Scientist: The target is thiamine phosphate synthase from an uncultured Oscillibacter, possibly just one domain of it. The site spans a strand, a neighboring helix and nearby loops.

Target sequence: MKIEGVKLRLYAVTDRAWAADEDALMDQIAAAIDGGAGIVQLREKHLDHDAFLREARRFVALCREKGVISIINDAVDIAAAVGADGVHVGQSDLAAGRAREVLGPDKLIGVSAHSVEE

Starting minibinder, 94 residues: GPEDEEFLYIVPLPGGAPSNNDELRDFMRRLRDLADQAPDVTREAVRRARRRVPDYSDPRVFLQPLRDGGVLVQIDISENESVFFEFDKDGNLI

Backbone model:
């Protein structure tokens, strides 16, 4: 799925450190969407697989209800399982080619070549 | 084409300024309104960056809130090089 640039402005990225629990995180995401985010990326680095899967399912449902694009960071298998609109992978994660194979031709795949400057 | 280029404005949640979800929603609304105004300025900044770094092809645009209600726009053009411009609380480029 390609992003339509004309209608898409804000890409919000979650950070677990700023939410006390899953409910707080979902409320934060909902507030960001209500304010105008058109894409949201769910980022979890330390959550076990089953917990992340449950959280991602809620996340995708929320994004779908609000009509915004859902992106899962790194966990391509979870994104596929919950029906997210796409994934974002870094250079140290799964290659974009493998993500495409798992997700098929219609899902969004973002790749970051980010480096820590300071 | 290049004149039709659209940008995604990356917002790390909760954005660094808001203390609760009502403030976060209001902050996002201000960013959305700014992003509707910013494309021409962002496009010009990227055009200038491409003159200095001809193979620059992946602009990353960050919106960072300022305490006075303004927004600092940061465009990363390489590992160690960024371009900055600022909007005031009323949405005017400074």
């Amino acid at each position: 799925m390609k992003i339509e640039g004309v209608k898409l402005r804000l890409y919000a990225v979650t950070d677990r450190a700023w939410a006390a629990d899953e409910d707080a995180l979902m409320d934060q995401i909902a507030a960001a969407i209500d304010g105008g985010a058109g894409i949201v990326q769910l980022r979890e680095k330390h959550l076990d697989h089953d917990a992340f899967l449950r959280e991602a399912r809620r996340f995708v449902a929320l994004c779908r209800e609000k009509g915004v694009i859902s992106i899962i960071n790194d966990a391509v298998d979870i994104a596929a399982a919950v029906g997210a609109d796409g994934v974002h992978v870094g250079q140290s994660d799964l290659a974009a080619g493998r993500a495409r194979e798992v997700l098929g031709p219609d899902k969004l795949i973002g790749v970051s070549a980010h480096s820590v400057e300071e | 084409g290049p004149e039709d280029e659209e940008f995604l404005y990356i917002v790390p949640l909760p954005g660094g300024a808001p203390s609760n979800n009502d403030e976060l929603r209001d902050f996002m609304r201000r960013l959305r309104d700014l992003a509707d105004q910013a494309p021409d300025v962002t496009r010009e900044a990227v055009r200038r960056a491409r003159r200095r770094v001809p193979d620059y092809s992946d602009p990353r645009v960050f919106l960072q809130p300022l305490r006075d209600g303004g927004v600092l726009v940061q465009i990363d053009i390489s590992e160690n090089e960024s371009v900055f411009f600022e909007f005031d609380k009323d949405g005017n480029l400074i």

Colleague: All the structures and outcomes here are model predictions, untested by experiment. Each candidate makes substitutions in the best binder so far, the template.

Scientist: Binder P39 only grazes target R9. Is P39A likely to hurt the interaction?

Colleague: No, it is predicted to help, and it enters the template. A39 makes no steady contact, but binder L8 gains target R9 and binder N21 gains target Q28. Alanine may suit the binder's helix better than proline.

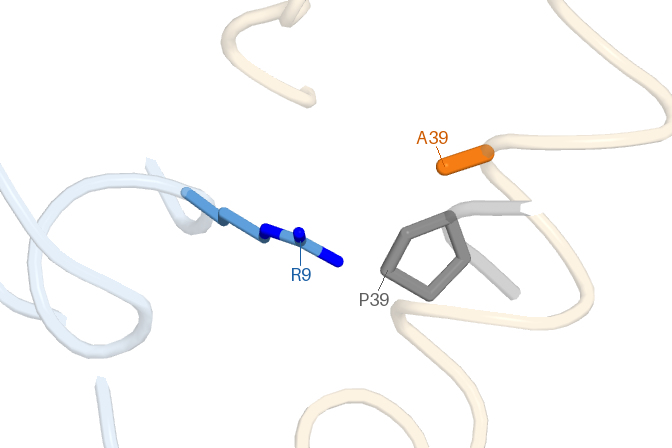
P39A near target R9, with the old side chain gray, the new one orange and target residues blue. The close-ups each come from a single predicted structure, whose polar contacts are dashed; the discussion ignores those that don't recur across predictions.

Scientist: Binder loop residue P14 rests against target W18, while binder V83 has no steady contact. What does P14W+V83K do?

Colleague: It greatly enhances predicted binding, and both are kept. W14 spreads across target V13, T14, D15 and W18, and binder L13 gains a backbone hydrogen bond to target Q28. K83 stays off the interface, so the broad indole ring is the likelier cause, though neither substitution is isolated.

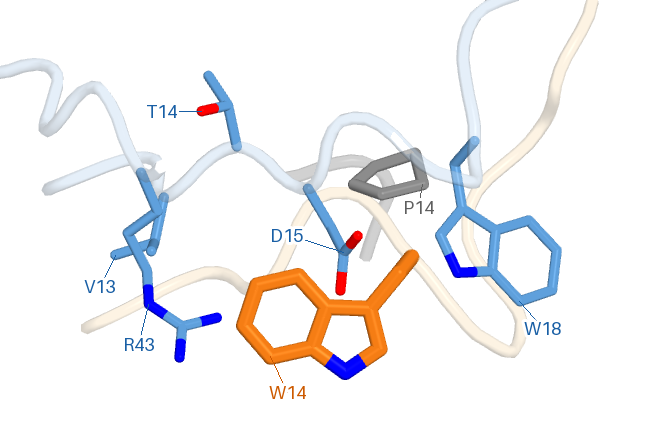
P14W with target V13, T14, D15 and W18, the old binder overlaid on the new pose.

Scientist: Binder G15 brushes target W18, and binder M28 nestles against target L10, A32, G35 and A37. Should G15P+M28F be avoided?

Colleague: Yes, predicted binding drops sharply. P15 still only brushes W18, while F28 gains target A12 but loses L10 and A37. Binder L13 and W14 also lose contacts. A bulky ring or a stiffer loop could be disturbing the fit.

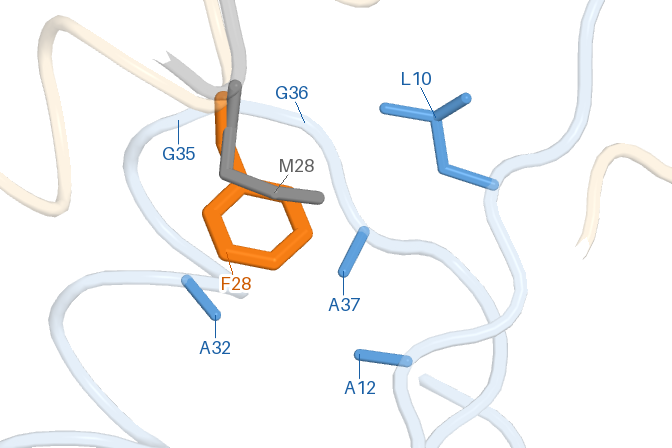
M28F among target L10, A12, A32, G35 and A37.

Scientist: Binder F7 hardly reaches target R9, whereas binder D36 forms a salt bridge with it. Would F7L+D36N hurt?

Colleague: Yes, it is predicted to hurt badly, leaving no reliable bound arrangement. Asparagine lacks the charge for that bridge, but this pair cannot tell us which substitution is responsible.

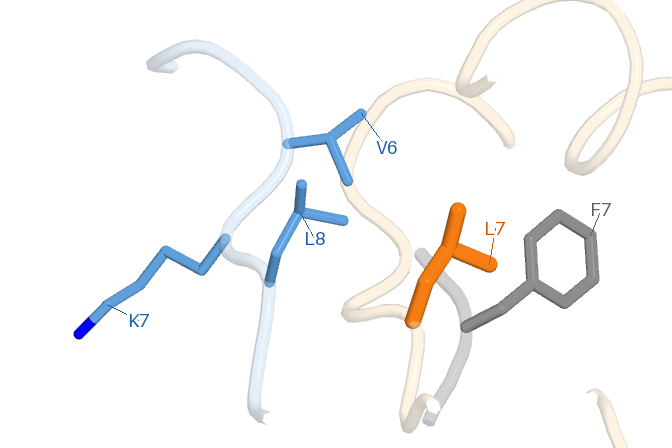
F7L with target V6, K7 and L8.

Scientist: Explain what F7L+G15P does. The original binder residues lie in loops, lightly touching target R9 and W18 respectively.

Colleague: It severely impairs modelled binding. L7 skims target L8 and R9, and P15 settles against W18, but the binder shifts. Its L13 loses target Q28 and its W14 loses target V13. Proline may restrict a loop that needs glycine's flexibility, though F7L could also contribute.

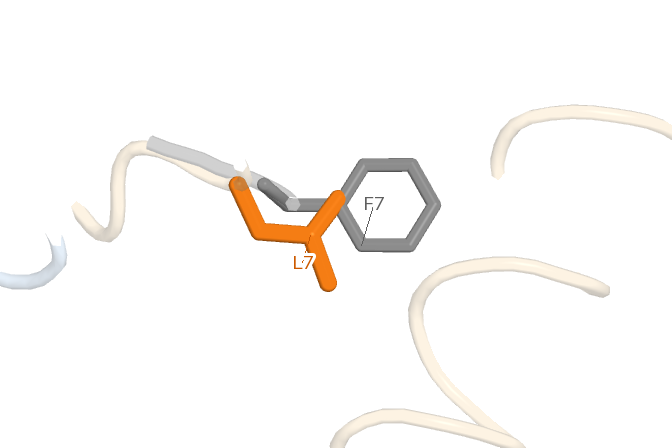
F7L, with no target residue close enough to draw.

Scientist: In the template, binder E6 forms a salt bridge with target R9, and binder L24 leans on target Q28. Should we steer clear of E6A+L24A?

Colleague: Yes, the prediction is far worse, with no dependable placement of the binder. Removing a charge pair and trimming a helix contact together probably gives up too much.

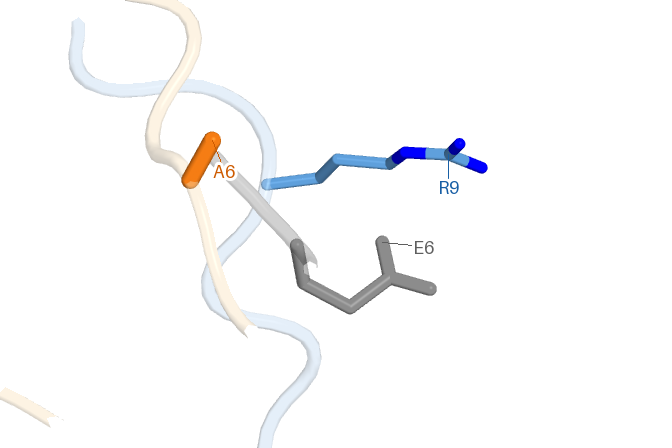
E6A near target R9, the candidate overlaid on the template's pose.

Scientist: Binder strand residues Q74 and S82 have no lasting target contact. Is Q74S+S82T likely to do harm?

Colleague: Yes, predicted binding weakens. Neither new residue engages the target, and binder N21 and L24 actually gain contacts with the target helix. The contacts don't explain this loss.

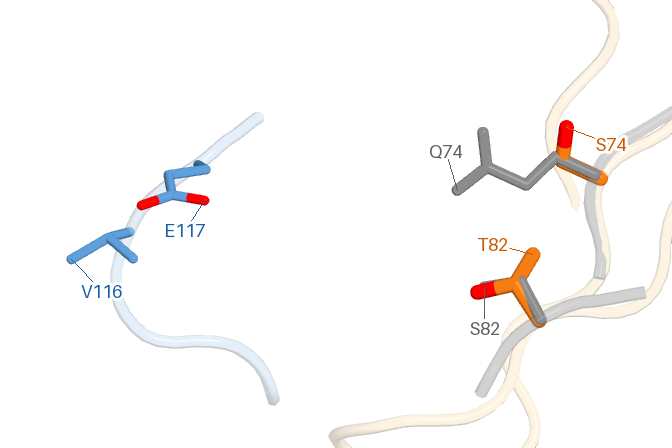
Q74S+S82T with target V116 and E117.

Scientist: Binder W14 covers target V13, T14, D15 and W18, and binder E79 touches target H114. How does W14V+E79R affect things?

Colleague: It impairs computed binding. V14 keeps only D15 and W18, R79 has no steady partner, and binder L13 loses its hydrogen bond to target Q28. Valine is plausibly too small for this patch, although E79R clouds the comparison.

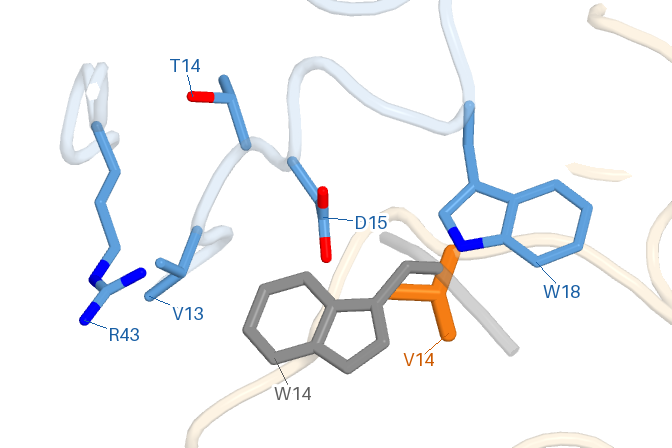
W14V beside target V13, T14, D15 and W18.

Scientist: Binder V11 pairs its backbone with target Y11 and V13, and binder A35 sits against target R9. Is V11R+A35L one to avoid?

Colleague: Yes, expected binding falls steeply, and no convincing complex emerges. A long, charged side chain might disrupt the strand pairing, or leucine might crowd R9.

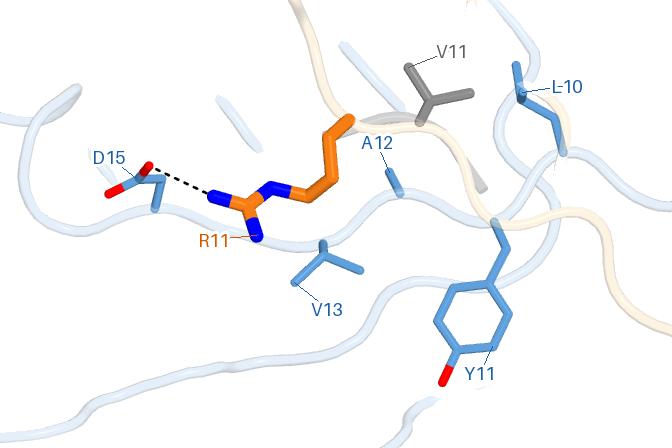
V11R with target L10, Y11, A12, V13 and D15.

Scientist: Binder L8 lies against target Y11 and I39, while binder A39 makes no steady contact. Does L8V+A39F hurt?

Colleague: Yes, it is predicted to. V8 keeps Y11 but loses I39, and F39 finds no partner. The shorter valine probably lacks the reach to span that hydrophobic surface, though F39 may have its own cost.

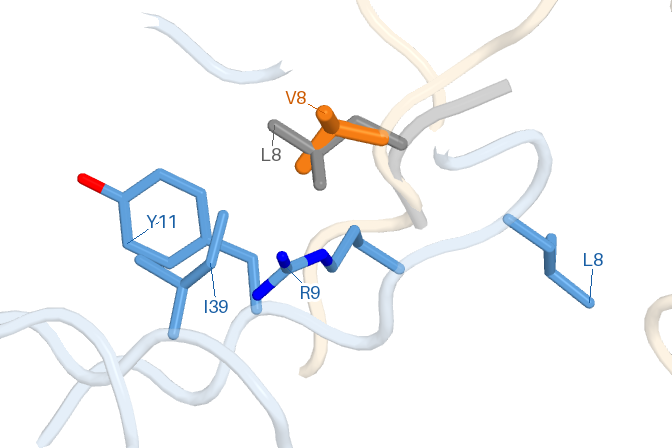
L8V near target L8, R9, Y11 and I39.

Scientist: Binder Y9 makes backbone hydrogen bonds with target R9 and Y11 and also rests on R9. Binder R60 grazes target S112 and H114. What comes of Y9N+R60Y?

Colleague: Predicted binding is much poorer, and the binder's position becomes uncertain. Asparagine favors strands less than tyrosine does, which could undermine the pairing, but R60Y may share the blame.

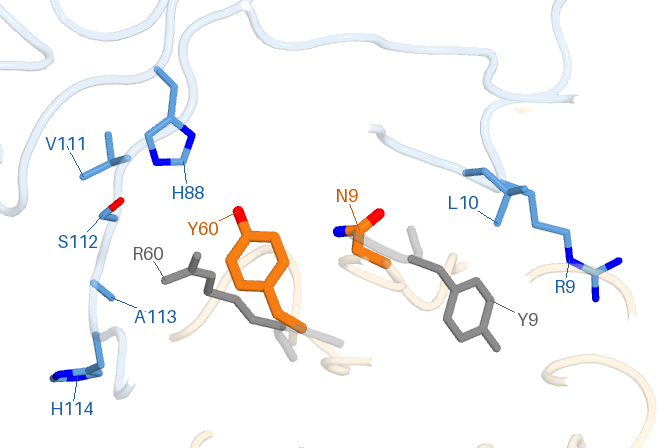
Y9N+R60Y overlaid on the template's pose, with target R9, L10, S112 and H114.

Scientist: Binder L13 contacts target A12, V13, T14, Q28 and A32, with backbone hydrogen bonds to V13 and Q28. Should Y9F+L13S, which also alters that strand tyrosine, be avoided?

Colleague: Yes, modelled binding plunges. F9 preserves the tyrosine's contacts, but S13 trades all of leucine's for a hydrogen bond to target D15. The binder moves, and its W14 leaves target D15 and W18 for A12 and Q28. Leucine's hydrophobic bulk appears to anchor the loop.

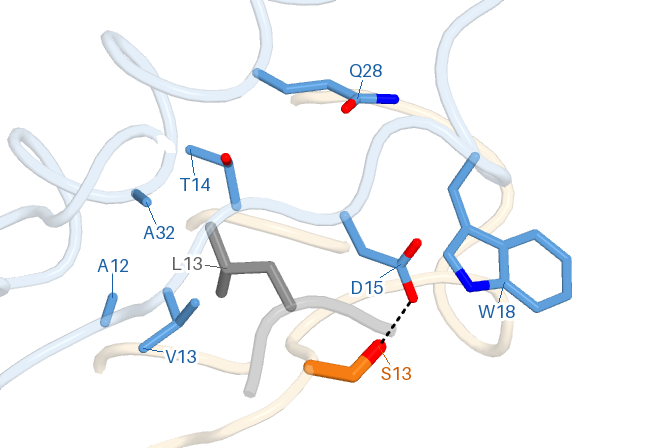
L13S among target A12, V13, T14, D15, Q28 and A32.

Scientist: Binder L24 meets target Q28, and binder Q74 has no steady partner. Is L24M+Q74L likely to hurt?

Colleague: Yes, the predicted loss is large. M24 contacts target A31 and A32 instead, and L74 stays unengaged. Binder L13 loses target Q28 and binder W14 loses target T14, so repacking the helix may unsettle the adjacent loop.

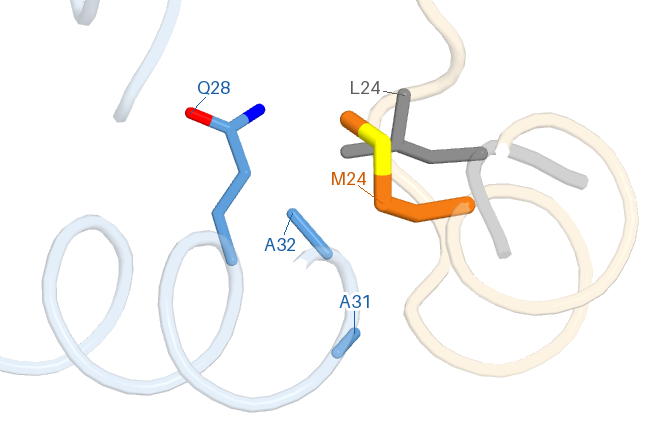
L24M beside target Q28, A31 and A32.

Scientist: On the binder helix, M28 fits against target L10, A32, G35 and A37, and A35 meets target R9. Explain the effect of M28Y+A35Y.

Colleague: It strongly impairs predicted binding, with no trustworthy pose to inspect. The helix probably lies too close to the target to accommodate one or both rings.

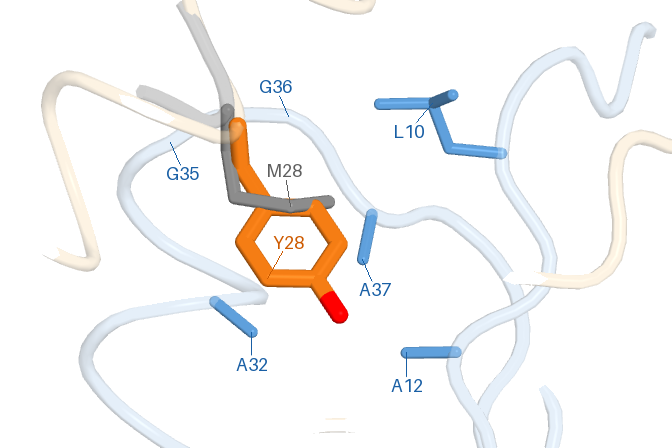
M28Y with target L10, A12, A32, G35 and A37.

Scientist: Binder F7 makes only glancing contact with target R9. Should F7L alone be avoided?

Colleague: Yes, computed binding drops a long way. L7 skims target L8 and R9, and the contacts offer no explanation. Perhaps the ring supports the binder's own shape. This substitution could be enough to account for both earlier losses that include it, so those say little about D36N or G15P.

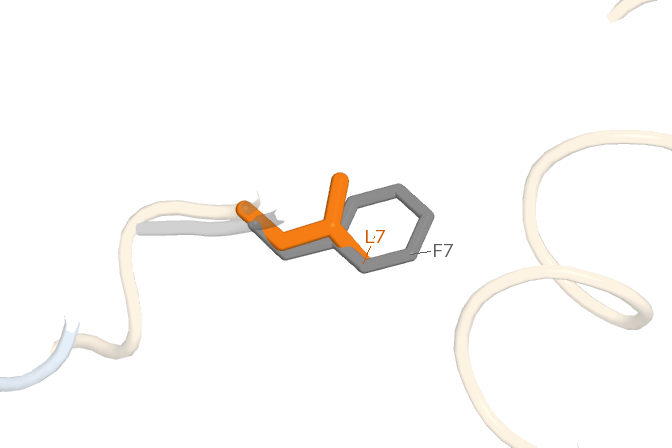
F7L, without any target residue near enough to show.

Scientist: Binder Y9 pairs with target R9 and Y11, and P12 on the same binder strand just reaches target V13. Would Y9M+P12L harm the interaction?

Colleague: Yes, it is expected to do so severely, and the binder has no clear placement. The strand may depend on an aromatic residue at 9, on proline's constraint at 12, or on both.

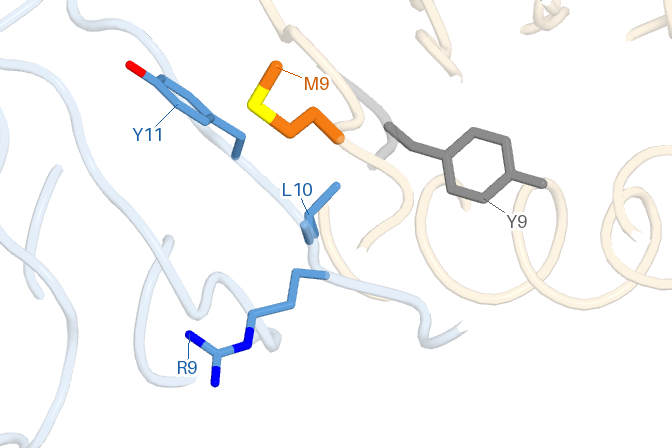
Y9M alongside target R9, L10 and Y11.

Scientist: Besides that backbone pairing, binder Y9 rests on target R9, and binder E79 touches target H114. What does Y9F+E79R do?

Colleague: It enhances predicted binding and becomes the template. F9 keeps the backbone bonds but no longer rests on R9, and R79 has no steady contact, so the contacts don't account for the gain. Each substitution also appears in a poorer candidate, which suggests L13S and W14V drive those losses.

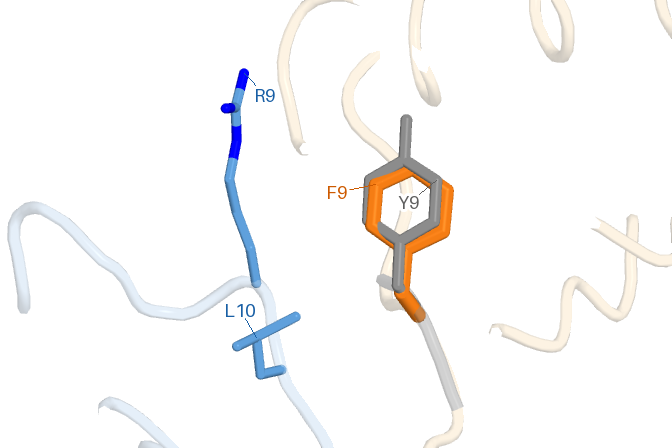
Y9F next to target R9 and L10.

Scientist: Binder G15 still brushes target W18, and binder M28 still meets target L10, A32, G35 and A37. Should G15P+M28F be avoided on this template?

Colleague: Yes, predicted binding again falls sharply. P15 remains marginal, and F28 gains target A12 and keeps A37 but loses L10. Binder L13 loses target Q28, and binder W14 loses target V13. Those loop losses also accompany F7L+G15P, hinting that proline causes them.

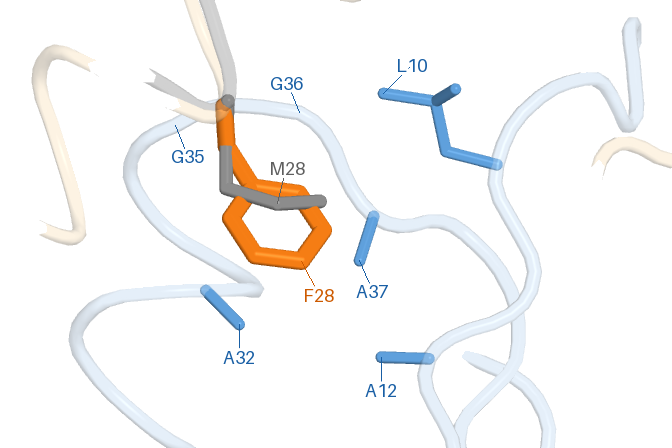
M28F amid target L10, A12, A32, G35 and A37.

Scientist: Which design comes out best overall?

Colleague: The one carrying Y9F+P14W+P39A+E79R+V83K. It is predicted to bind far better than the start, with a confidently modelled interface.

Final sequence: GPEDEEFLFIVPLWGGAPSNNDELRDFMRRLRDLADQAADVTREAVRRARRRVPDYSDPRVFLQPLRDGGVLVQIDISRNESKFFEFDKDGNLI

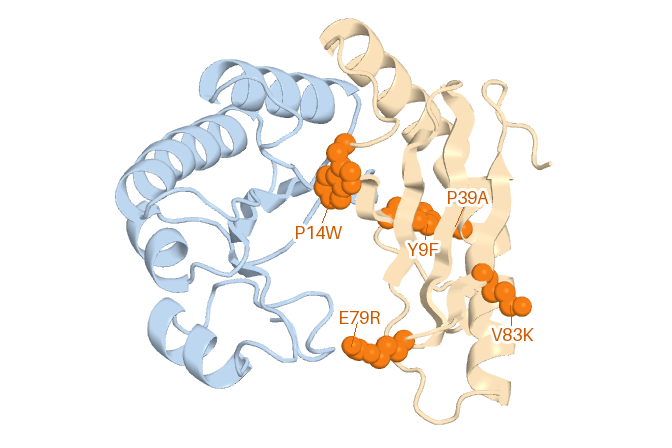
The whole final complex, target pale blue and binder pale orange, with side chains that differ from the start as orange spheres.

Scientist: So what does this target want from a binder?

Colleague: The predictions favor a binder strand whose F9 and V11 pair through the backbone with target R9, Y11 and V13, flanked by a leucine at 8 that reaches target I39. In the following binder loop, they favor hydrophobic L13 and a broad tryptophan at 14 extending to target W18.

On the binder helix, they favor L24 against target Q28, flexible M28 and hydrophobic L31 against target L10, and small A35 beside target R9. Binder N21, R25 and R29 line the target helix, while acidic binder residues E6 and D36 complement target R9's charge.

They argue for keeping binder F7 and choosing alanine over proline at 39, despite how little either touches the target. They disfavor rings at binder positions 28 and 35, smaller residues at 13 and 14, arginine at 11 and proline at 15, though those cautions all rest on paired substitutions.